# A helical minibinder against a Clostridium PTS IIA component

Our starting design was a 93-residue minibinder that laid its first and third helices against the target, an L-Asc family PTS system IIA component from Clostridium. All structures and outcomes here were computed, and none was checked by experiment.

Target: MIEKIINKDVVEVNVEVENWEGAVKAAGDILVKNNKVKETYIEAMIDTVKAIGPYIVMAPGIAMPHARPECGVIDGGISIITLKEPVNFGNKEFDPVKLIFALCAKESESHIELLKDLSVILDDDKVIEKCSNIKTKDELIEILLESYKNNK

Starting binder: NEAEQVAAIWRKIWAALRYSRRNPRKREIIEELRQGLEALKDLLASLLRRREAGGDDDGDEIDEIIDMVRYMMKLIRSLIEELEEEEEEERRR

Binder Trp10 and Trp14 lay on a patch including target Tyr55, Met58 and Met64, while binder Tyr71 and Leu75 met target His111. Salt bridges reached target Arg68, Lys116 and Asp123.

## Glu64→Ile

We begin on the binder's third helix, where Glu64 hydrogen-bonded to target Thr48, touched Ala51 and paired with Arg68. The swap was predicted to strengthen binding, and it was kept. Isoleucine gave up the polar bonds and rested on Thr48 and Ala51, whose methyl groups probably suited a nonpolar neighbor.

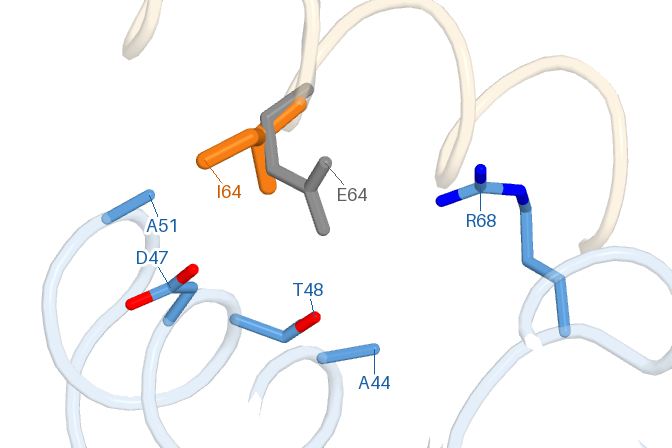
Glu64→Ile near target Thr48, Ala51 and Arg68, with the old side chain gray, the new one orange and target residues blue. Only one of the repeated predictions is pictured each time, with dashes for its possible hydrogen bonds; the text follows the consensus of the predictions, so the two can differ.

## Ala7→Glu + Tyr71→Asn + Lys74→Tyr

Binder Tyr71 lay against target Arg68, Pro69 and His111, hydrogen-bonding to the last, while Ala7 and Lys74 only grazed the target. Computed binding went down sharply. Glu7 reached target Tyr55 and Asn91, but Asn71 barely met Arg68 and Tyr74 found no steady partner. Losing the ring at 71 was a plausible cause, though not isolated.

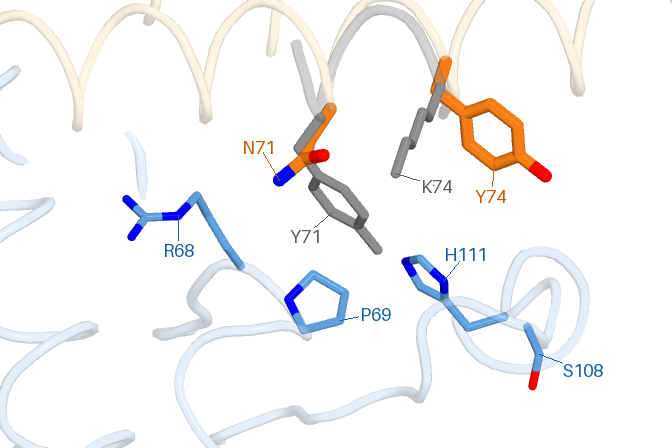
Tyr71→Asn + Lys74→Tyr beside target Arg68, Pro69, Ser108 and His111.

## Ala7→Leu + Arg18→Gln + Glu86→Ser

Binder Ala7 brushed target Ile52 and Tyr55, while Arg18 and Glu86 paired with target Asp123 and Lys116, respectively. The calculation strongly disfavored this mutant. Leu7 settled onto Ile52 and Tyr55, but both salt bridges vanished. Lost charge pairing or crowding at 7 could have been responsible.

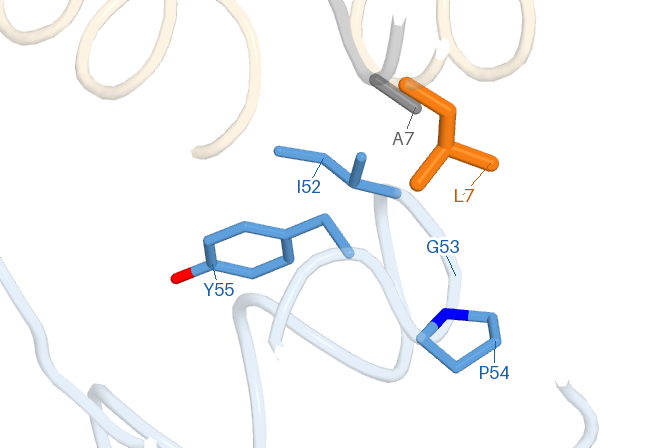
Ala7→Leu beside target Ile52 and Tyr55.

## Arg18→Leu + Glu61→Lys + Glu82→Gln

Binder Arg18 paired with target Asp123, Glu61 touched Ala51, and Glu82 paired with Lys116. These swaps were predicted to be harmless, but brought no gain and were dropped. Leu18 met target Ser119, Lys61 stayed on Ala51, and Gln82 hydrogen-bonded to Lys116. Neither salt bridge seemed essential.

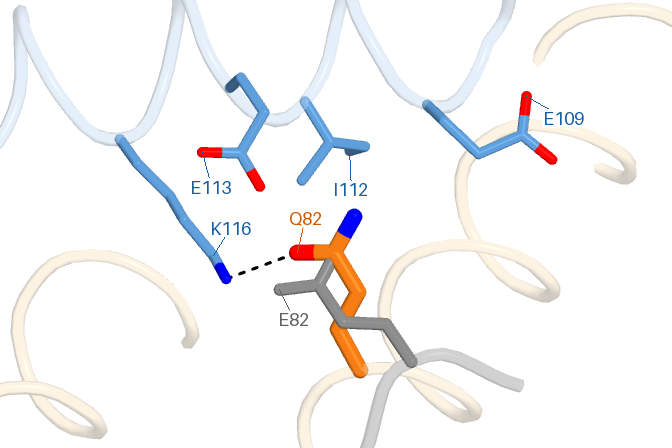
Glu82→Gln near target Glu109, Ile112, Glu113 and Lys116.

## Leu75→Glu

Binder Leu75 sat against target Ser108 and His111. Replacing it was predicted to be harmful. Glutamate hydrogen-bonded to target Ser110 and the His111 backbone, but those bonds probably could not repay the lost leucine packing and the cost of drawing a charge out of water.

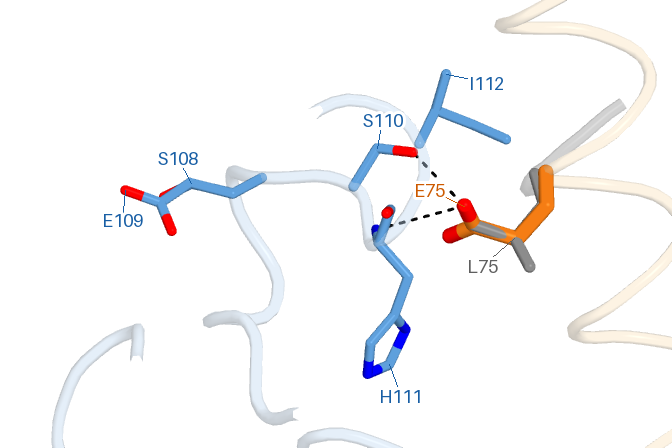
Leu75→Glu beside target Ser108, Ser110 and His111.

## Ser78→Ala

Binder Ser78 only skimmed target Ser108, Glu109 and Ile112. Computed binding held level, so serine stayed. Alanine skimmed the same residues, suggesting that the hydroxyl added little in this design.

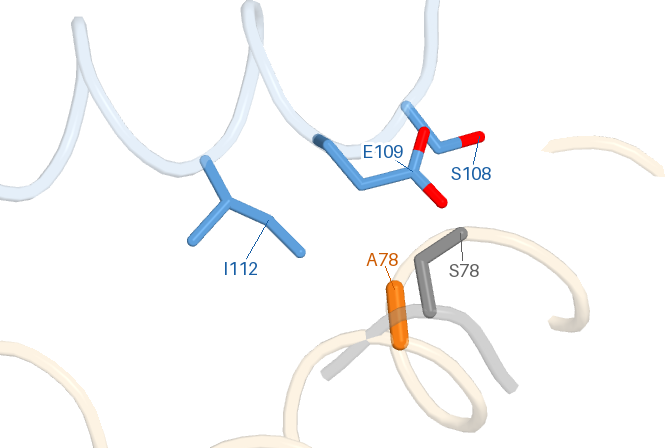
Ser78→Ala facing target Ser108, Glu109 and Ile112.

## Leu17→Val + Arg21→Gln + Glu82→Met

Binder Leu17 touched target Leu115 and Lys116, Arg21 engaged Ser119, Val120 and Asp123, and Glu82 paired with Lys116. Computed binding went up, making this the best design so far.

Val17 kept leucine's partners, Gln21 leaned on target Lys116, and Met82 spread across Glu109, Ile112 and Glu113. Binder Ser78 gained a hydrogen bond to Glu109, while Arg18 lost its salt bridge. Covering Ile112 and removing an acid near the target's glutamates may have helped, although no swap could be credited alone.

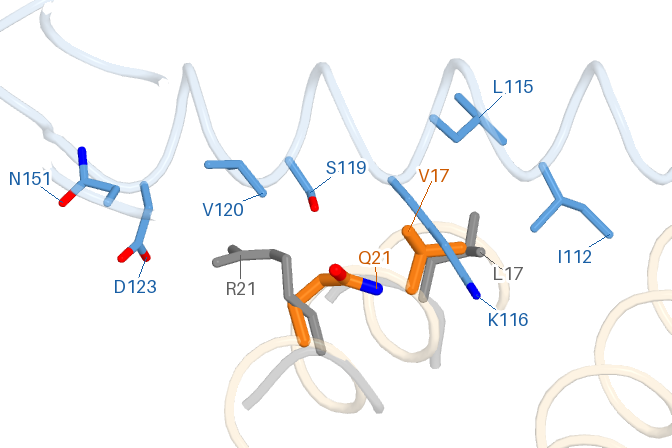
Leu17→Val + Arg21→Gln near target Leu115, Lys116, Ser119, Val120 and Asp123.

## Glu61→Arg + Met68→Gln + Tyr71→Phe

Binder Glu61 now grazed target Ala51, Met68 covered Ile52 and Tyr55, and Tyr71 hydrogen-bonded to His111. The calculation was indifferent, and the swaps were set aside. Arg61 bonded to the Ala51 backbone and Gln68 to target His66. Phe71 retained tyrosine's packing, so the ring probably mattered more than its hydroxyl.

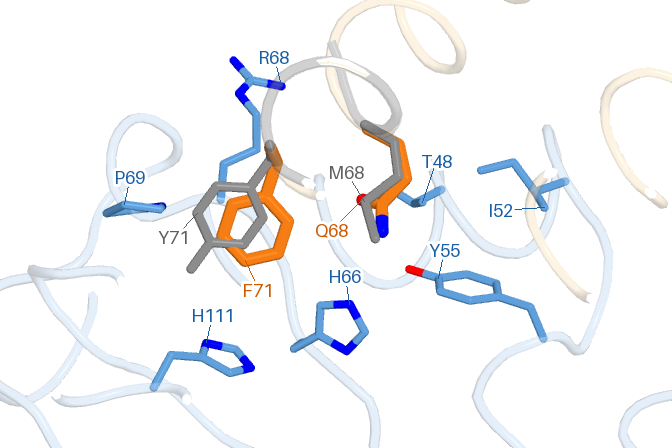
Met68→Gln + Tyr71→Phe among target Ile52, Tyr55, His66, Arg68 and His111.

## Trp10→Tyr + Arg18→Lys + Arg22→His

On the first helix, Trp10 covered target Tyr55, Met58 and His66, Arg18 brushed Ser119, and Arg22 paired with Asp123. This mutant was predicted to be harmless but no better, and was not kept. Tyr10 covered the same patch and hydrogen-bonded to target His66 and His111, Lys18 still brushed Ser119, and His22 bonded to Asp123. A smaller aromatic apparently sufficed at 10.

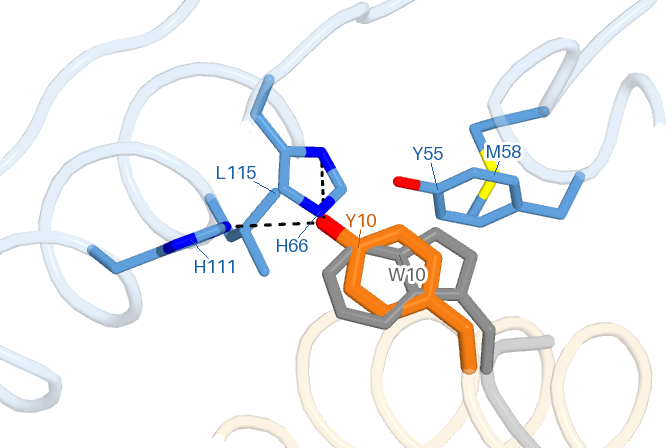
Trp10→Tyr against target Tyr55, Met58, His66 and His111.

## Arg22→Met

This swap removed only binder Arg22, the partner of target Asp123. Computed binding was about the same, and arginine remained. Methionine made no lasting contact, so the salt bridge was probably worth little, as is common for pairs exposed to water.

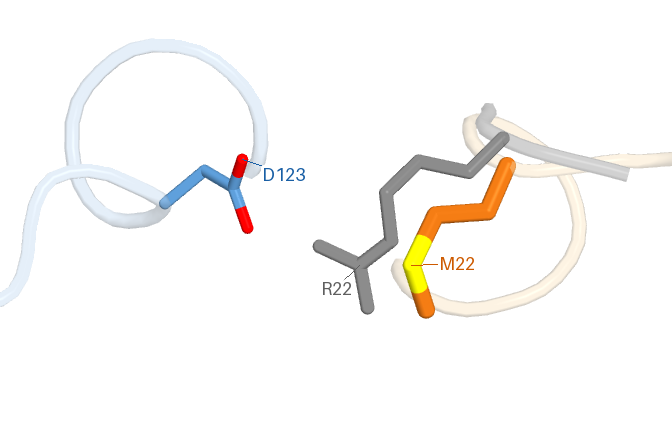
Arg22→Met near target Asp123.

## Met68→Gln

Here binder Met68, resting on target Ile52 and Tyr55, was swapped alone. The change was predicted to be neutral and was not adopted. Glutamine kept both contacts, reached target Thr48 and hydrogen-bonded to Tyr55 and His66. Those bonds perhaps just offset the cost of burying an amide.

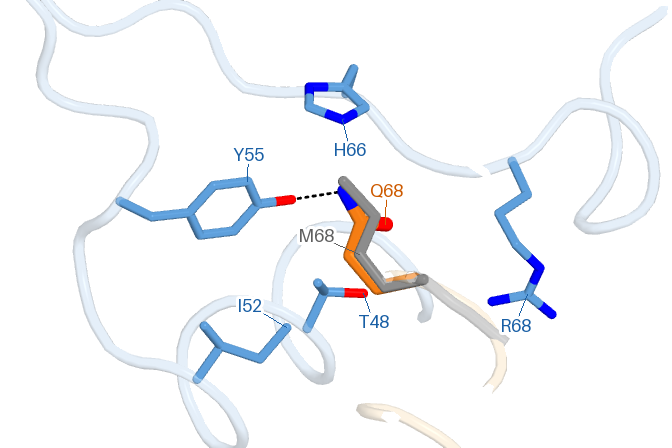
Met68→Gln among target Thr48, Ile52, Tyr55 and His66.

## Ala7→Val + Leu75→Glu + Ser78→Asn

Binder Ala7 grazed target Ile52 and Tyr55, Leu75 met Ser108 and His111, and Ser78 hydrogen-bonded to Ser108 and Glu109. The mutant was predicted to weaken binding greatly. Val7 pressed on Ile52 and Tyr55, while binder Val6 and Met68 lost Ile52. Glu75 again bonded to target Ser110 and His111, and Asn78 shifted to Ser110. The drop exceeded that for Leu75→Glu alone, so the other swaps may have added harm.

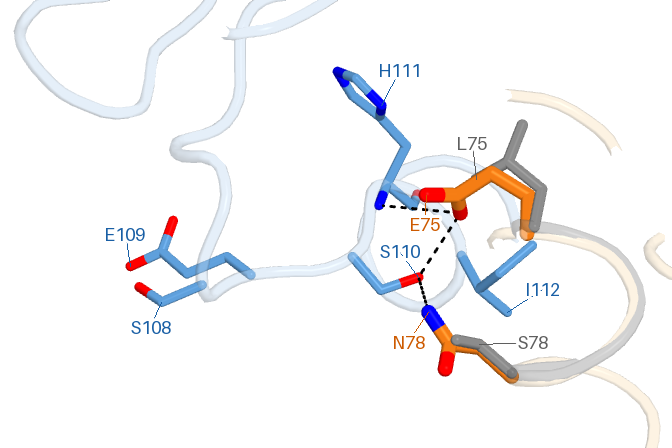
Leu75→Glu + Ser78→Asn along target Ser108 through Ile112.

## Ala7→His + Asp67→Asn + Leu75→Phe

Binder Asp67 paired with target Arg68, Leu75 lay on Ser108 and His111, and Ala7 hardly touched the target. The calculation disfavored the combination. His7 met target Tyr55, Asn67 touched Arg68 without the salt bridge, and Phe75 reached His111, Ile112 and Leu115. Binder Tyr71 lost its packing on His111 and Ser78 its hydrogen bonds, so the bulkier ring may have displaced its neighbors.

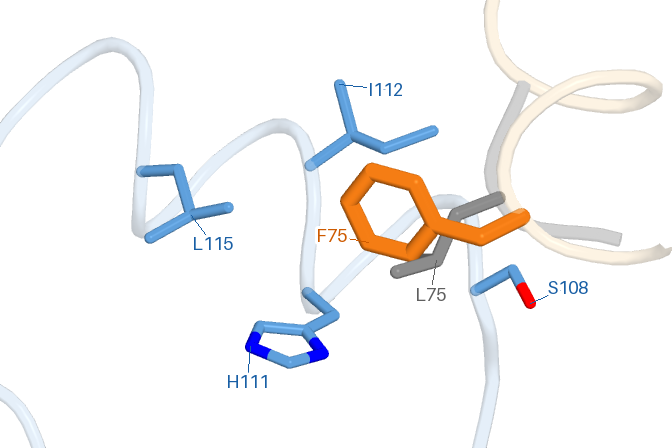
Leu75→Phe near target Ser108, His111, Ile112 and Leu115.

## Ala7→Ser + Gln21→Leu + Glu86→Arg

Binder Gln21 leaned on target Lys116, Glu86 paired with it, and Ala7 skimmed Ile52 and Tyr55. Computed binding went down. Ser7 and Leu21 kept much the same contacts, but Arg86 placed a positive charge beside Lys116, making repulsion the likeliest explanation.

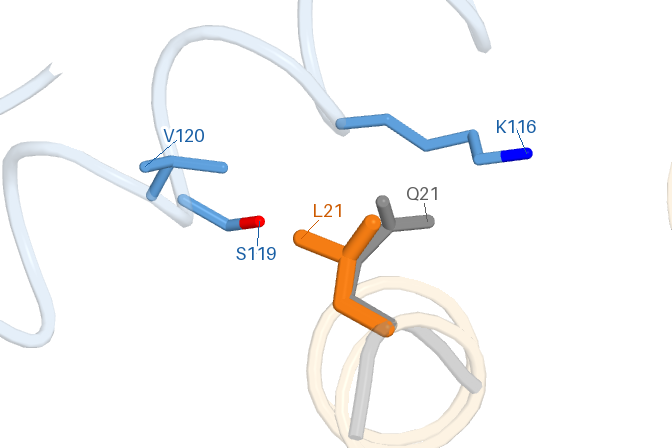
Gln21→Leu near target Lys116, Ser119 and Val120.

## Arg22→His

Binder Arg22, still paired with target Asp123, was again swapped alone. The change was predicted to be harmless, with no gain to carry forward. Histidine hydrogen-bonded to Asp123, another sign that this position did not need a full charge.

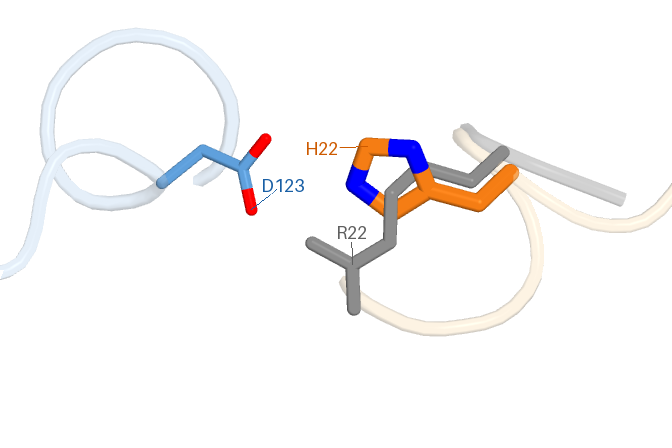
Arg22→His beside target Asp123.

## What this target wants

The best design overall carried Leu17→Val + Arg21→Gln + Glu64→Ile + Glu82→Met. The calculation favored it far above the start and modelled its interface confidently.

Final binder: NEAEQVAAIWRKIWAAVRYSQRNPRKREIIEELRQGLEALKDLLASLLRRREAGGDDDGDEIDIIIDMVRYMMKLIRSLIEMLEEEEEEERRR

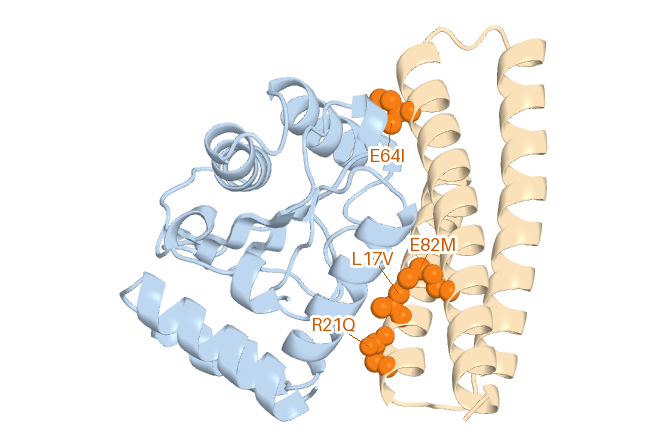
The final complex, with the target pale blue, the binder pale orange and side chains that differ from the start as orange spheres.

So what did the predictions favor? They favored a nonpolar side chain at binder position 64, over target Thr48 and Ala51, and leucine at 75, against Ser108 and His111. Val17, Gln21 and Met82 were favored as a group along the target helix bearing Ile112 and Lys116. Aromatic rings at binder positions 10 and 71 appeared to carry the center, with some freedom in which ring. Binder Trp14 and Leu79 also covered hydrophobic target residues, but were never varied.

Binder positions 18, 22, 61 and 68 accepted different chemistry, and extra hydrogen bonds did not guarantee a predicted gain. The clearest thing to avoid was glutamate at 75. With less certainty, the predictions favored keeping binder Glu86 opposite target Lys116 and leaving binder Ala7 alone, since every mutant that changed either fared worse, though always alongside other swaps.